The site on this HMA domain-containing protein posed a problem of mixed chemistry. A phenylalanine, a valine and a pair of cysteines lay near charged lysine, glutamate and aspartate side chains, so an antibody had to cover nonpolar surface while leaving the polar groups with water or a suitable partner.

Target sequence: MKTRTFIAALSLGALSIGQTWAAQTIKMQVDGLVCAFCGSAIEKKLRSNAATDDVLVSLEHKIVALSLKDGQDLADDLLRKQITDAGYLVKSIERVPDTLDSLRAGLKAR

Starting antibody Fv: VH: QVQLVQSGSEVKKPGASVTVSCKASGYNFTNSFVHWVRQAPGQGLEWIGWIYIDIDLKNYGQKFEDRVSMTRETSISTAYMELRSLRSDDTAVYYCLTVYMDAGRLIEYWGQGTLVTVSS VL: DIQMTQSPSTLSASVGDRVTITCRASQTISSFLAWYQQKPGKAPNILIYKASILQNGVPARFSGGGSGTEFTLTISGLQPDDFATYYCQQMYSHSTTFGQGTKVEIK

Here is the predicted structure of the unmutated complex.
């Protein structure tokens, strides 16, 4: 079993327990992705968050994902606002154990 | 009511520059794209580039990359396109258009067009 | 850049006809294609986006289909108002491109 937990202090936001994970990926299902240049706006807004490590936007699969820096998180309401401000709808938000590279590979195999 | 009002027609000599303005109203200008598209007399539509207003993010067509600049002034809801080193084959009607999403639907409005004539 | 090729370049038809315009992309663009109608002296109007979704206010006689590299615009029961030039546009790449246009003329 591969378990990664990071320790967060509320103001600095990190949980770390020994043999646990240090980073999370937030995966979002979105609607309204009808143009590639619209994906650039979403990506730029998400990268503006200090906690964001990297971003994946897949127009074909209606998926927007980001990796978080170690011990960081982003509120669901902030993410919904950023996506909605770009003109799109957020259908779901989940934290997943996958890396962005794993998600990219999975989308290409489809 | 969405409206895009462009600046008036221009006559230029080869080698000059032109700036076309596009004043927006009736929607959230900041959270939108403005595209610039041109159409030479009797010809088809040619995309020049886009600007995403909020963060001044731009992408230009490869044909225009060395000669075009797209800017905006958010306080007056106006986008600008400058085309430099004009040639006679730059004679065209230049359109701005806004593109944004509303509840997962594409919304698109076009300006009235600006005729730019380049002649000696 | 992704090349968009329309056929035919010109189409002669009569009121009541069913007409089909084809647009082919040089590489897959999934379903990220729009169709426009333009009349002389006017800015284009979007008819269809995402290959098959009608824009609000567009008559139901217009329909779009296809995905990948091959797309169609169909007008079922051509009306006098439909004599115009039609363009496709791929919205897949950041550098979007138009087809060269199809002029629909009265026979």
């Amino acid at each position: 079993m591969k378990t990664r937990t990071f320790i967060a202090a509320l103001s600095l936001g990190a949980l770390s327990i020994g043999q646990t994970w240090a980073a999370q990926t937030i995966k979002m299902q979105v609607d309204g992705l009808v143009c590639a240049f619209c994906g650039s706006a979403i990506e730029k807004k998400l990268r503006s968050n200090a906690a964001t490590d990297d971003v994946l936007v897949s127009l074909e699969h209606k998926i927007v994902a980001l990796s978080l820096k170690d011990g960081q998180d982003l509120a669901d309401d902030l993410l919904r606002k950023q996506i909605t401000d770009a003109g799109y709808l957020v259908k779901s938000i989940e934290r997943v154990p996958d890396t962005l590279d794993s998600l990219r590979a999975g989308l290409k195999a489809r | 009511q969405v409206q895009l009002v462009q600046s008036g027609s221009e006559v230029k000599k080869p080698g000059a520059s032109v700036t076309v303005s596009c004043k927006a109203s009736g929607y959230n200008f900041t959270n939108s794209f403005v595209h610039w598209v041109r159409q030479a007399p009797g010809q088809g539509l040619e995309w020049i580039g886009w600007i995403y207003i909020d963060i001044d993010l731009k992408n230009y067509g490869q044909k225009f990359e060395d000669r075009v600049s797209m800017t905006r002034e958010t306080s007056i809801s106006t986008a600008y396109m400058e085309l430099r080193s004009l040639r006679s084959d730059d004679t065209a009607v230049y359109y701005c258009l806004t593109v944004y999403m509303d509840a997962g639907r594409l919304i698109e409005y076009w300006g009235q067009g600006t005729l730019v004539t380049v002649s000696s | 850049d992704i090349q968009m090729t329309q056929s035919p370049s010109t189409l002669s038809a009569s009121v009541g006809d069913r007409v089909t315009i084809t647009c082919r992309a040089s590489q897959t663009i999934s379903s990220f294609l729009a169709w426009y109608q333009q009349k002389p002296g006017k800015a284009p109007n979007i008819l269809i986006y995402k290959a098959s979704i009608l824009q609000n206010g567009v008559p139901a006689r217009f329909s779009g289909g296809g995905s990948g590299t091959e797309f169609t615009l169909t007008i079922s029961g051509l009306q006098p108002d439909d004599f115009a030039t039609y363009y496709c546009q791929q919205m897949y790449s950041h550098s979007t491109t138009f087809g060269q246009g199809t002029k629909v003329e009265i026979k």

Every structure and binding verdict here was a prediction from a modelled interface, not a measurement. Residues are numbered sequentially along each chain, without an antibody numbering scheme. Each round made replacements in the parent sequence, meaning the best design up to that point, and was judged against it.

## Round 1: Tryptophan and two serines

Heavy-chain W50R came with light-chain S30Y and S93P. The CDR-H2 tryptophan had rested against target Phe37, while the serines only grazed target Glu60 and Ala36, respectively. The prediction marked this as probably a far worse binder. No reliable bound structure emerged, so the new contacts were unknown. A charge beside a nonpolar ring may have been costly, though the other replacements could also have contributed.

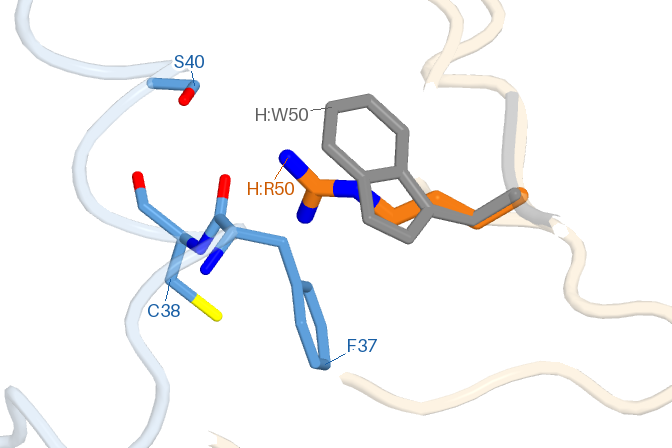
Heavy-chain W50R is laid onto the parent's pose, with the old side chain gray, the new one orange, and target Phe37, Cys38 and Ser40 blue. Only one of the repeated predictions is pictured each time, with dashes for its possible hydrogen bonds; the text goes by what most predictions agree on, which may be fewer bonds.

## Round 2: Ring to branch

Heavy-chain F33I replaced a CDR-H1 phenylalanine that lay against target Phe37 and Cys38. Its predicted effect was to weaken binding greatly, and the variant could not be placed with confidence. Isoleucine is also hydrophobic, which suggested that the ring's flat shape or reach mattered.

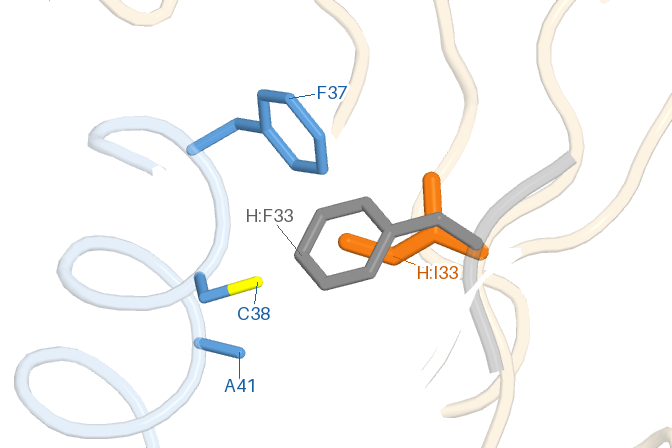
Heavy-chain F33I is overlaid on the parent's pose near target Phe37, Cys38 and Ala41.

## Round 3: Beside a lysine

Heavy-chain I55T changed a CDR-H2 isoleucine that leaned on target Lys44. When binding was modelled, the replacement hurt it badly and left the bound arrangement uncertain. Lysine has a long hydrocarbon stem below its charge, and the smaller, more polar threonine may have covered it poorly.

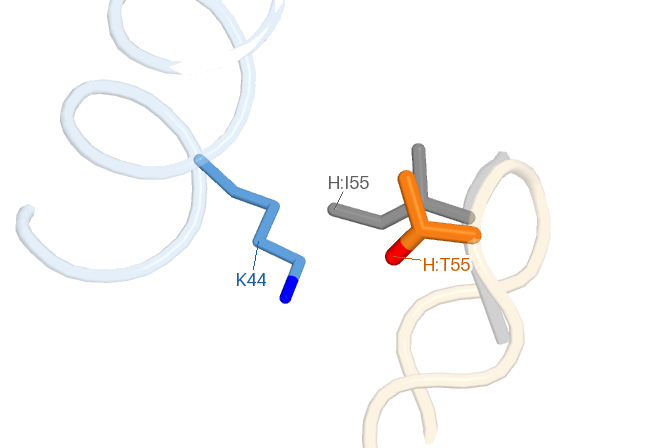
Heavy-chain I55T is overlaid on the parent's pose beside target Lys44.

## Round 4: Two heavy-chain loops

Heavy-chain D54Y and I55L in CDR-H2 were joined by L106P in CDR-H3. The aspartate had no steady partner, the isoleucine met target Lys44, and the leucine met target Val34. The modelled interface was likely much worse than that of the parent sequence, with no dependable geometry. Proline could have distorted CDR-H3, but its effect was not isolated.

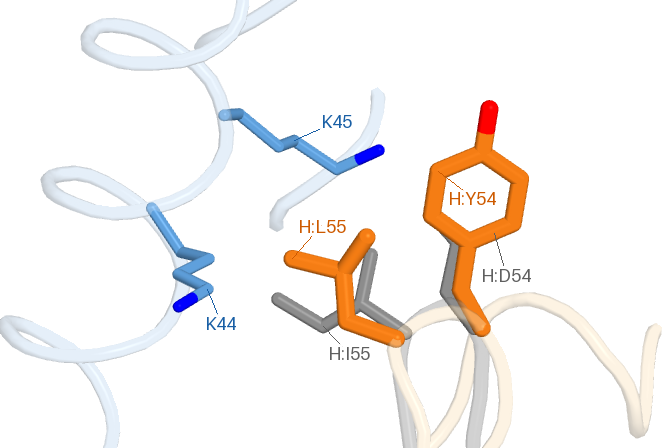
Heavy-chain D54Y and I55L are laid onto the parent's pose near target Lys44 and Lys45.

## Round 5: Tyrosine to glycine

Heavy-chain Y52G removed the CDR-H2 ring covering target Ala41. The computed verdict was that binding worsened sharply, and no convincing complex was found. Alanine's small side chain lets a large neighbor approach the helix, so glycine probably left a gap there and may also have loosened the loop.

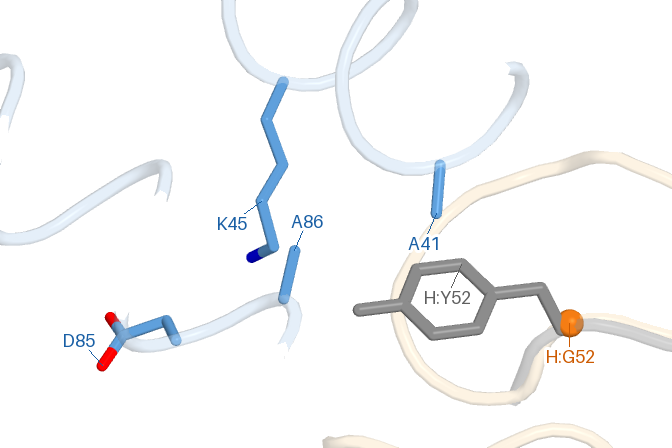
Heavy-chain Y52G is overlaid on the parent's pose near target Ala41, Lys45, Asp85 and Ala86.

## Round 6: Around a valine

Heavy-chain D102H and L106R in CDR-H3 accompanied light-chain F32V in CDR-L1. The aspartate had made no lasting contact, the leucine touched target Val34, and the phenylalanine spanned target Val34, Leu59 and Glu60. The result was a far poorer predicted binder whose placement was unresolved. Adding a charge and removing a ring may together have spoiled the nonpolar cover over that valine.

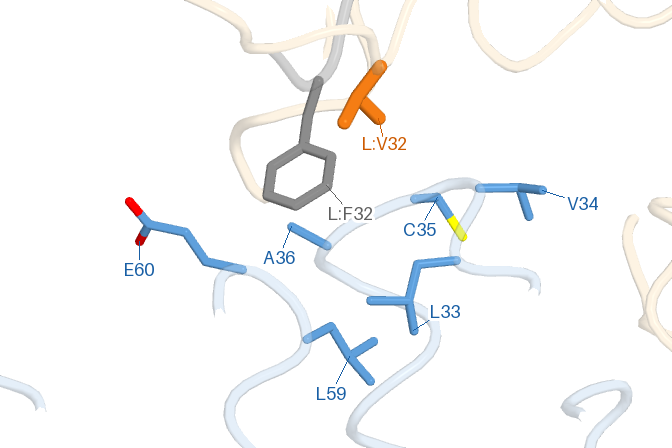
Light-chain F32V is shown with target residues including Val34, Leu59 and Glu60.

## Round 7: Tryptophan to leucine

Heavy-chain W50L changed only the tryptophan next to target Phe37. What this did to predicted binding was weaken it, though less severely than the earlier replacements. The new contacts could not be established, but leucine presumably offered the target ring less surface than the broad indole had.

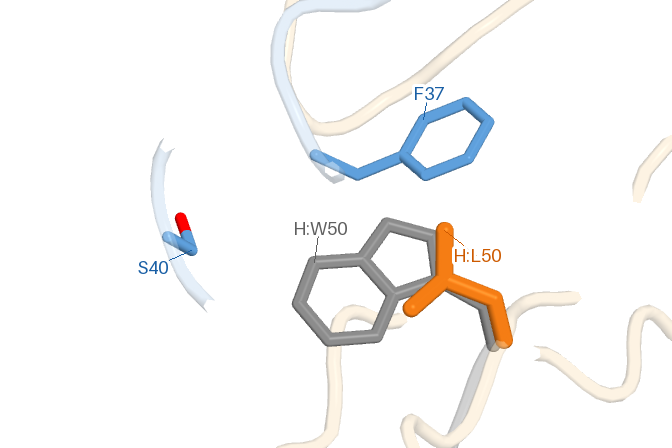
Heavy-chain W50L is laid onto the parent's pose beside target Phe37 and Ser40.

## Round 8: Ring to hydroxyl

Heavy-chain F33S put serine in place of the ring touching target Phe37 and Cys38. In the computed evaluation it hurt binding greatly, and no trustworthy structure resulted. With isoleucine and serine both faring badly, the likeliest reading was that this position favored a large aromatic face.

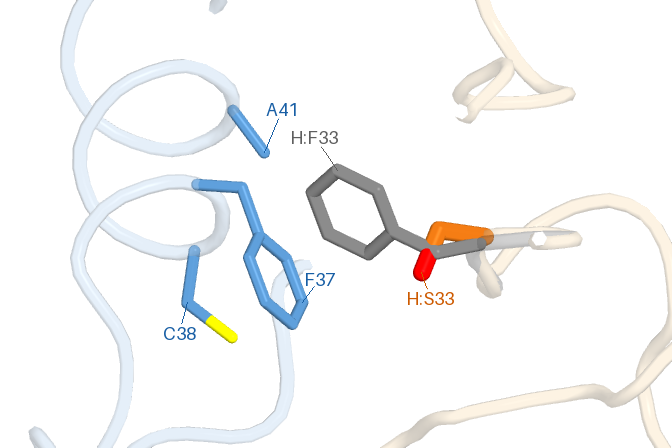
Heavy-chain F33S is overlaid on the parent's pose near target Phe37, Cys38 and Ala41.

## Round 9: CDR-H1 and CDR-L3

Heavy-chain N31Y and F33L came with light-chain H94N. The asparagine had brushed target Lys45, and the phenylalanine met target Phe37 and Cys38. The histidine touched target Ala36 and Phe37 and hydrogen-bonded to the alanine's backbone. The predicted interface fell far below the parent's and had no settled arrangement. Losing the phenylalanine was a plausible cause, although the other replacements could not be cleared.

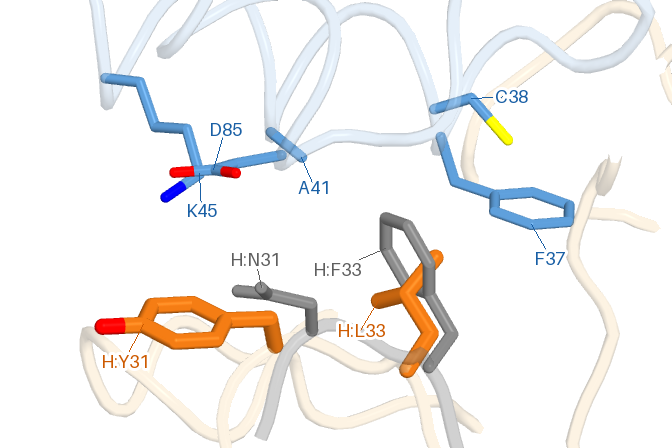
Heavy-chain F33L and N31Y are laid onto the parent's pose near target Phe37, Cys38, Lys45 and Asp85.

## Round 10: Across the light chain

Light-chain F32D, Y49L and S93L were made together. The phenylalanine had covered target Val34, Leu59 and Glu60, the framework tyrosine also met that valine, and the serine skimmed target Ala36. The verdict was much worse predicted binding, without a credible complex. Aspartate may have repelled target Glu60 while the valine lost its aromatic neighbors. The starting design remained the parent sequence.

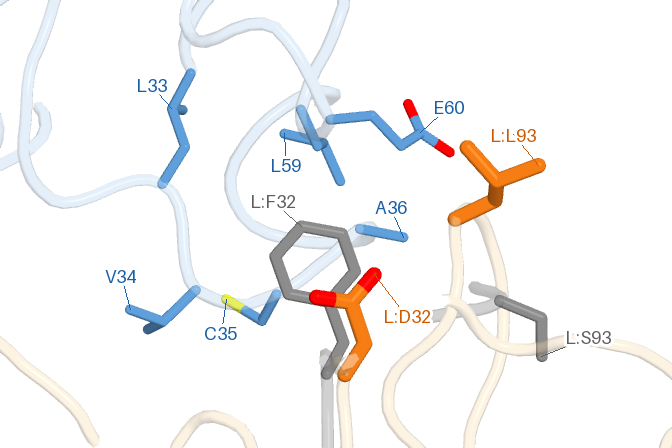
Light-chain F32D and S93L are overlaid on the parent's pose near target Val34, Ala36, Leu59 and Glu60.

## Round 11: Two aspartates and an isoleucine

Heavy-chain L57D and M101I were combined with light-chain H94D. The CDR-H2 leucine had scarcely reached target Ser40, and the CDR-H3 methionine lay on target Val34 and Tyr88. The CDR-L3 histidine touched target Ala36 and Phe37, with a hydrogen bond to the alanine's backbone. This variant was predicted to be a far better binder, and it became the parent sequence.

Heavy-chain Asp57 formed a salt bridge with target Lys44, and heavy-chain Ile101 settled against target Cys38, Gly87 and Tyr88. Light-chain Asp94 hydrogen-bonded to target Ser40 and the backbone of target Phe37, plausibly because a carboxylate suits the exposed amide groups at the start of a helix.

Elsewhere, heavy-chain Asn31 gained a hydrogen bond to the backbone of target Asp85, and heavy-chain Ala103 bonded backbone to backbone with target Gly87. Light-chain Tyr92 lost its hydrogen bond to target Glu60. Better polar pairing and shifted packing could both have helped, so no single replacement earned the credit.

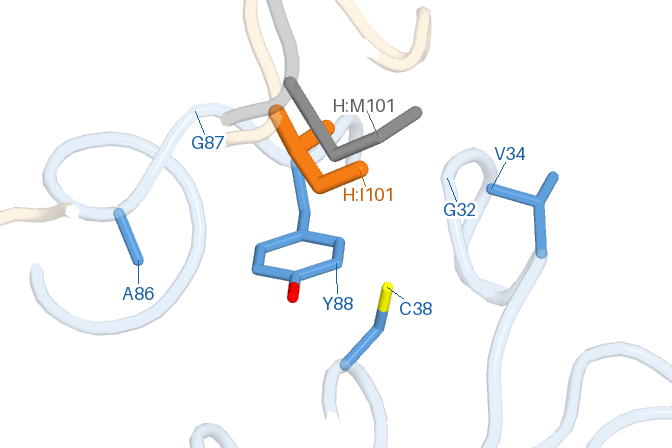
Heavy-chain M101I is shown with target residues including Val34, Cys38, Gly87 and Tyr88.

## Round 12: Aspartate to tyrosine

Heavy-chain D57Y replaced the aspartate that had just paired with target Lys44. Its predicted effect was to strengthen binding, and it was carried forward. The salt bridge disappeared, but tyrosine lay against both Ser40 and Lys44 of the target. An exposed ion pair competes with water, so broader packing along the helix was probably worth more here.

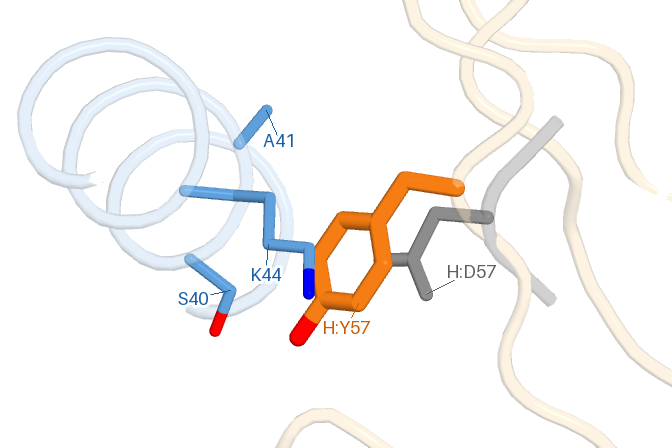
Heavy-chain D57Y is shown beside target Ser40, Ala41 and Lys44.

## Round 13: An arginine and two isoleucines

Heavy-chain F33R and A103I came with light-chain M91I. The phenylalanine had contacted target Phe37, Cys38 and Ala41, and the alanine shared a backbone hydrogen bond with target Gly87. The CDR-L3 methionine touched target Cys35 and bonded through its backbone to target Ala36. On evaluation, the set hurt predicted binding severely and gave no clear placement. Loss of the ring may have sufficed, though branched side chains could also have disturbed the backbone pairing.

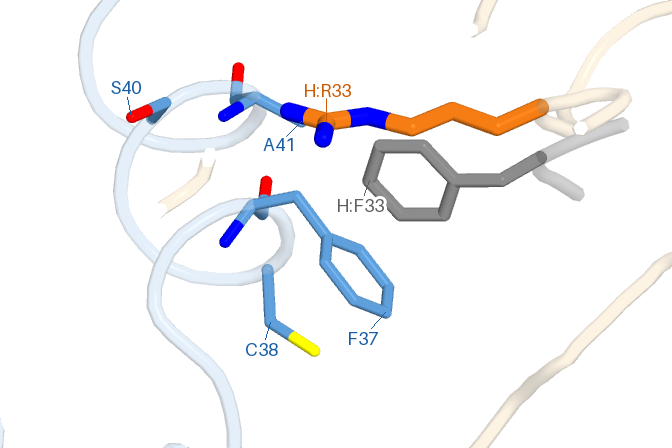
Heavy-chain F33R is laid onto the parent's pose near target Phe37, Cys38, Ser40 and Ala41.

## Round 14: Moving a methyl group

Heavy-chain I101L altered the CDR-H3 residue resting on target Cys38, Gly87 and Tyr88. The modelled interface was about equal to that of the parent sequence, which kept isoleucine. Leucine still met target Gly87 and Tyr88 but traded target Cys38 for Gly32, suggesting room for either aliphatic shape.

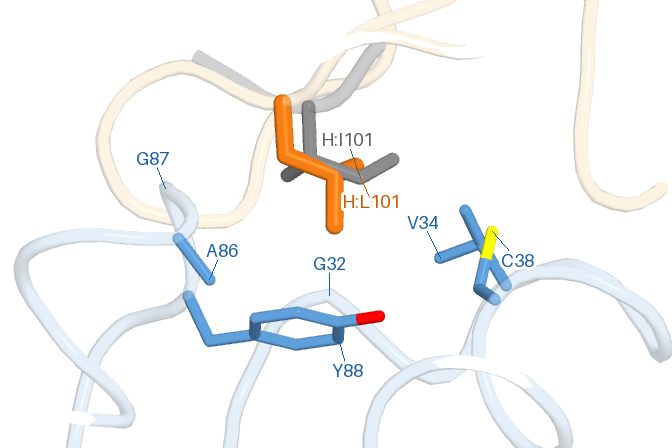
Heavy-chain I101L is shown with target residues including Gly32, Cys38, Gly87 and Tyr88.

## Round 15: Redistributing tyrosines

Heavy-chain Y57A accompanied light-chain M91Y and Y92L. The heavy-chain tyrosine had covered target Ser40 and Lys44, and the methionine met target Cys35 and the Ala36 backbone. The light-chain tyrosine only brushed target Ala36, Leu59 and Glu60. By the computed verdict, binding worsened greatly, and the contacts were indeterminate. Alanine probably surrendered the packing gained in round 12, while the new ring may have crowded the cysteine.

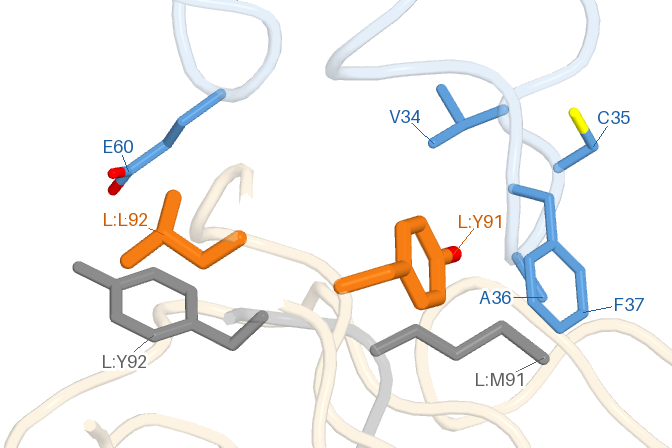
Light-chain M91Y and Y92L are shown near target Cys35, Ala36, Phe37 and Glu60.

## Round 16: CDR-H1 and CDR-H2

Heavy-chain N31R, F33S and I55P were made together. The asparagine had bonded to the backbone of target Asp85 and touched target Ala86. The phenylalanine met target Phe37, Cys38 and Ala41, and the isoleucine met target Lys44. The prediction was for a much weaker binder, with no reliable bound structure. F33S had been very costly alone, so this said little about its companions.

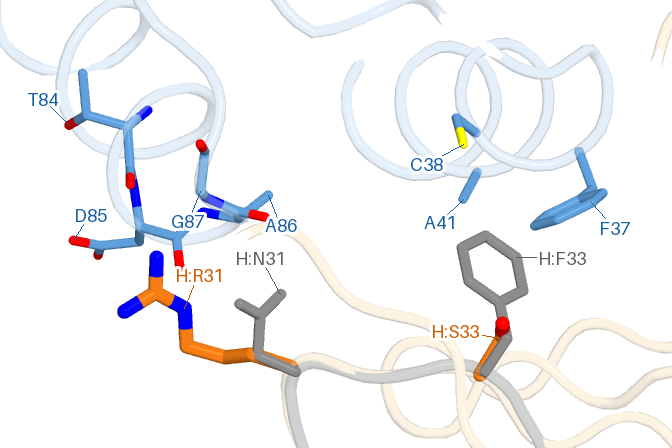
Heavy-chain N31R and F33S are overlaid on the parent's pose near target Phe37, Cys38, Asp85 and Ala86.

## Round 17: Leucine, histidine and glutamine

Heavy-chain W50L and D102H joined light-chain D94Q. The tryptophan had lain against target Phe37, the heavy-chain aspartate grazed target Gly87, and the light-chain aspartate hydrogen-bonded to target Ser40. Their combined effect was to weaken predicted binding, and they were dropped.

Each new residue kept its predecessor's contact, and glutamine also touched target Ala36, so the contacts alone did not explain the decline. A smaller surface against target Phe37 would have been consistent with round 7.

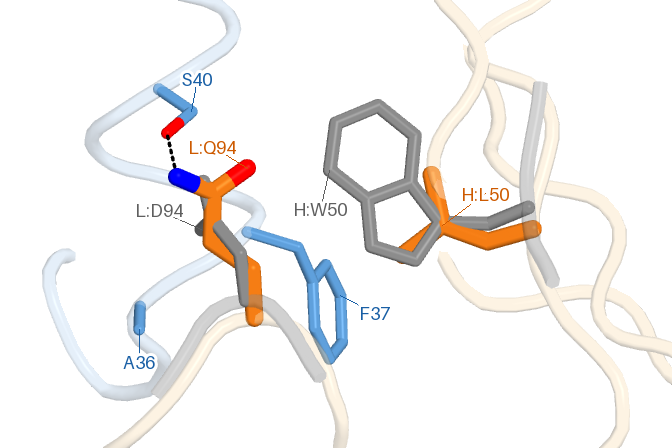
Light-chain D94Q and heavy-chain W50L are shown with target Ala36, Phe37 and Ser40.

## Round 18: Adding a hydroxyl

Light-chain F32Y modified the CDR-L1 ring spanning target Val34, Leu59 and Glu60. When modelled, it neither helped nor hurt binding appreciably, and phenylalanine was retained. Tyrosine still lay against target Val34 and Leu59 and added hydrogen bonds to the backbones of target Leu59 and Glu60. These perhaps only repaid the cost of removing water from the groups involved.

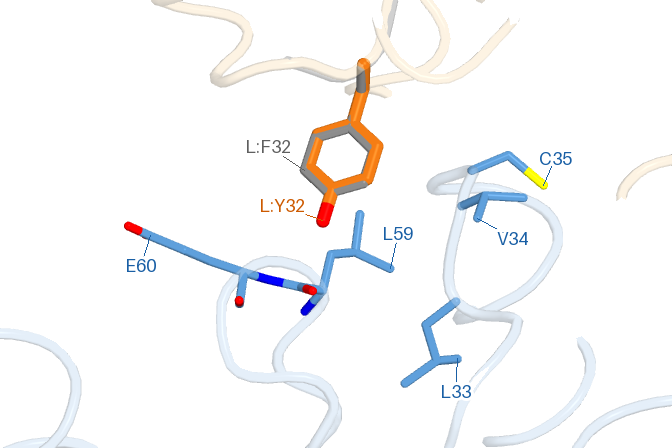
Light-chain F32Y is shown with target residues including Val34, Leu59 and Glu60.

## What the predictions favored

The best design came from round 12 and carried heavy-chain L57Y and M101I with light-chain H94D. Its interface was modelled with confidence, and its predicted binding was far better than that of the start.

Final sequence: VH: QVQLVQSGSEVKKPGASVTVSCKASGYNFTNSFVHWVRQAPGQGLEWIGWIYIDIDYKNYGQKFEDRVSMTRETSISTAYMELRSLRSDDTAVYYCLTVYIDAGRLIEYWGQGTLVTVSS VL: DIQMTQSPSTLSASVGDRVTITCRASQTISSFLAWYQQKPGKAPNILIYKASILQNGVPARFSGGGSGTEFTLTISGLQPDDFATYYCQQMYSDSTTFGQGTKVEIK

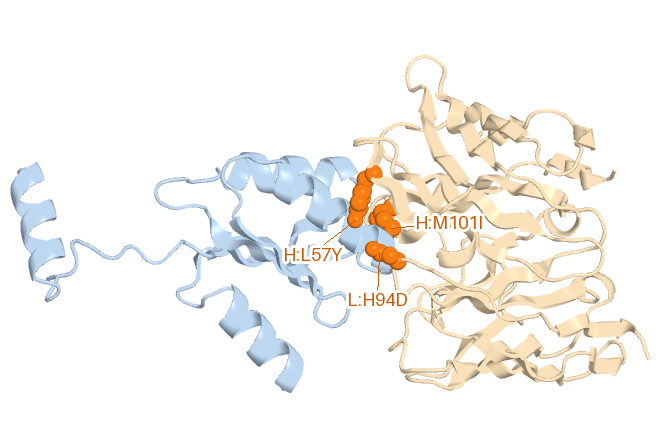
The whole final complex is shown with the target pale blue, the binder pale orange, and side chains that differ from the start as orange spheres.

The predictions favored an aromatic enclosure for target Phe37, built from heavy-chain Phe33 and Trp50 alongside the untested heavy-chain His35 and Val99. Along the same helix, they favored bulky heavy-chain residues: Tyr52 over target Ala41, and Ile55 and Tyr57 against target Lys44, where a ring outperformed a salt bridge.

Target Val34 sat among heavy-chain Leu106 and light-chain Phe32, Tyr49 and Lys50, although the case for keeping its nonpolar cover rested on combined replacements. Light-chain position 32 accepted phenylalanine or tyrosine, and heavy-chain position 101 accepted isoleucine or leucine beside target Tyr88.

The preferred design also paired light-chain Asp94 with target Ser40 and heavy-chain Asp54 with target Lys45. It held the target backbone through heavy-chain Asn31, Ala103 and Gly104 and light-chain Met91, though extra hydrogen bonds did not guarantee a predicted gain.

Combinations that put proline into contacting loops or charge into nonpolar contact positions fared badly. Most directly, the predictions argued against giving up the rings at heavy-chain positions 33, 50 and 52, or making heavy-chain Ile55 smaller and more polar.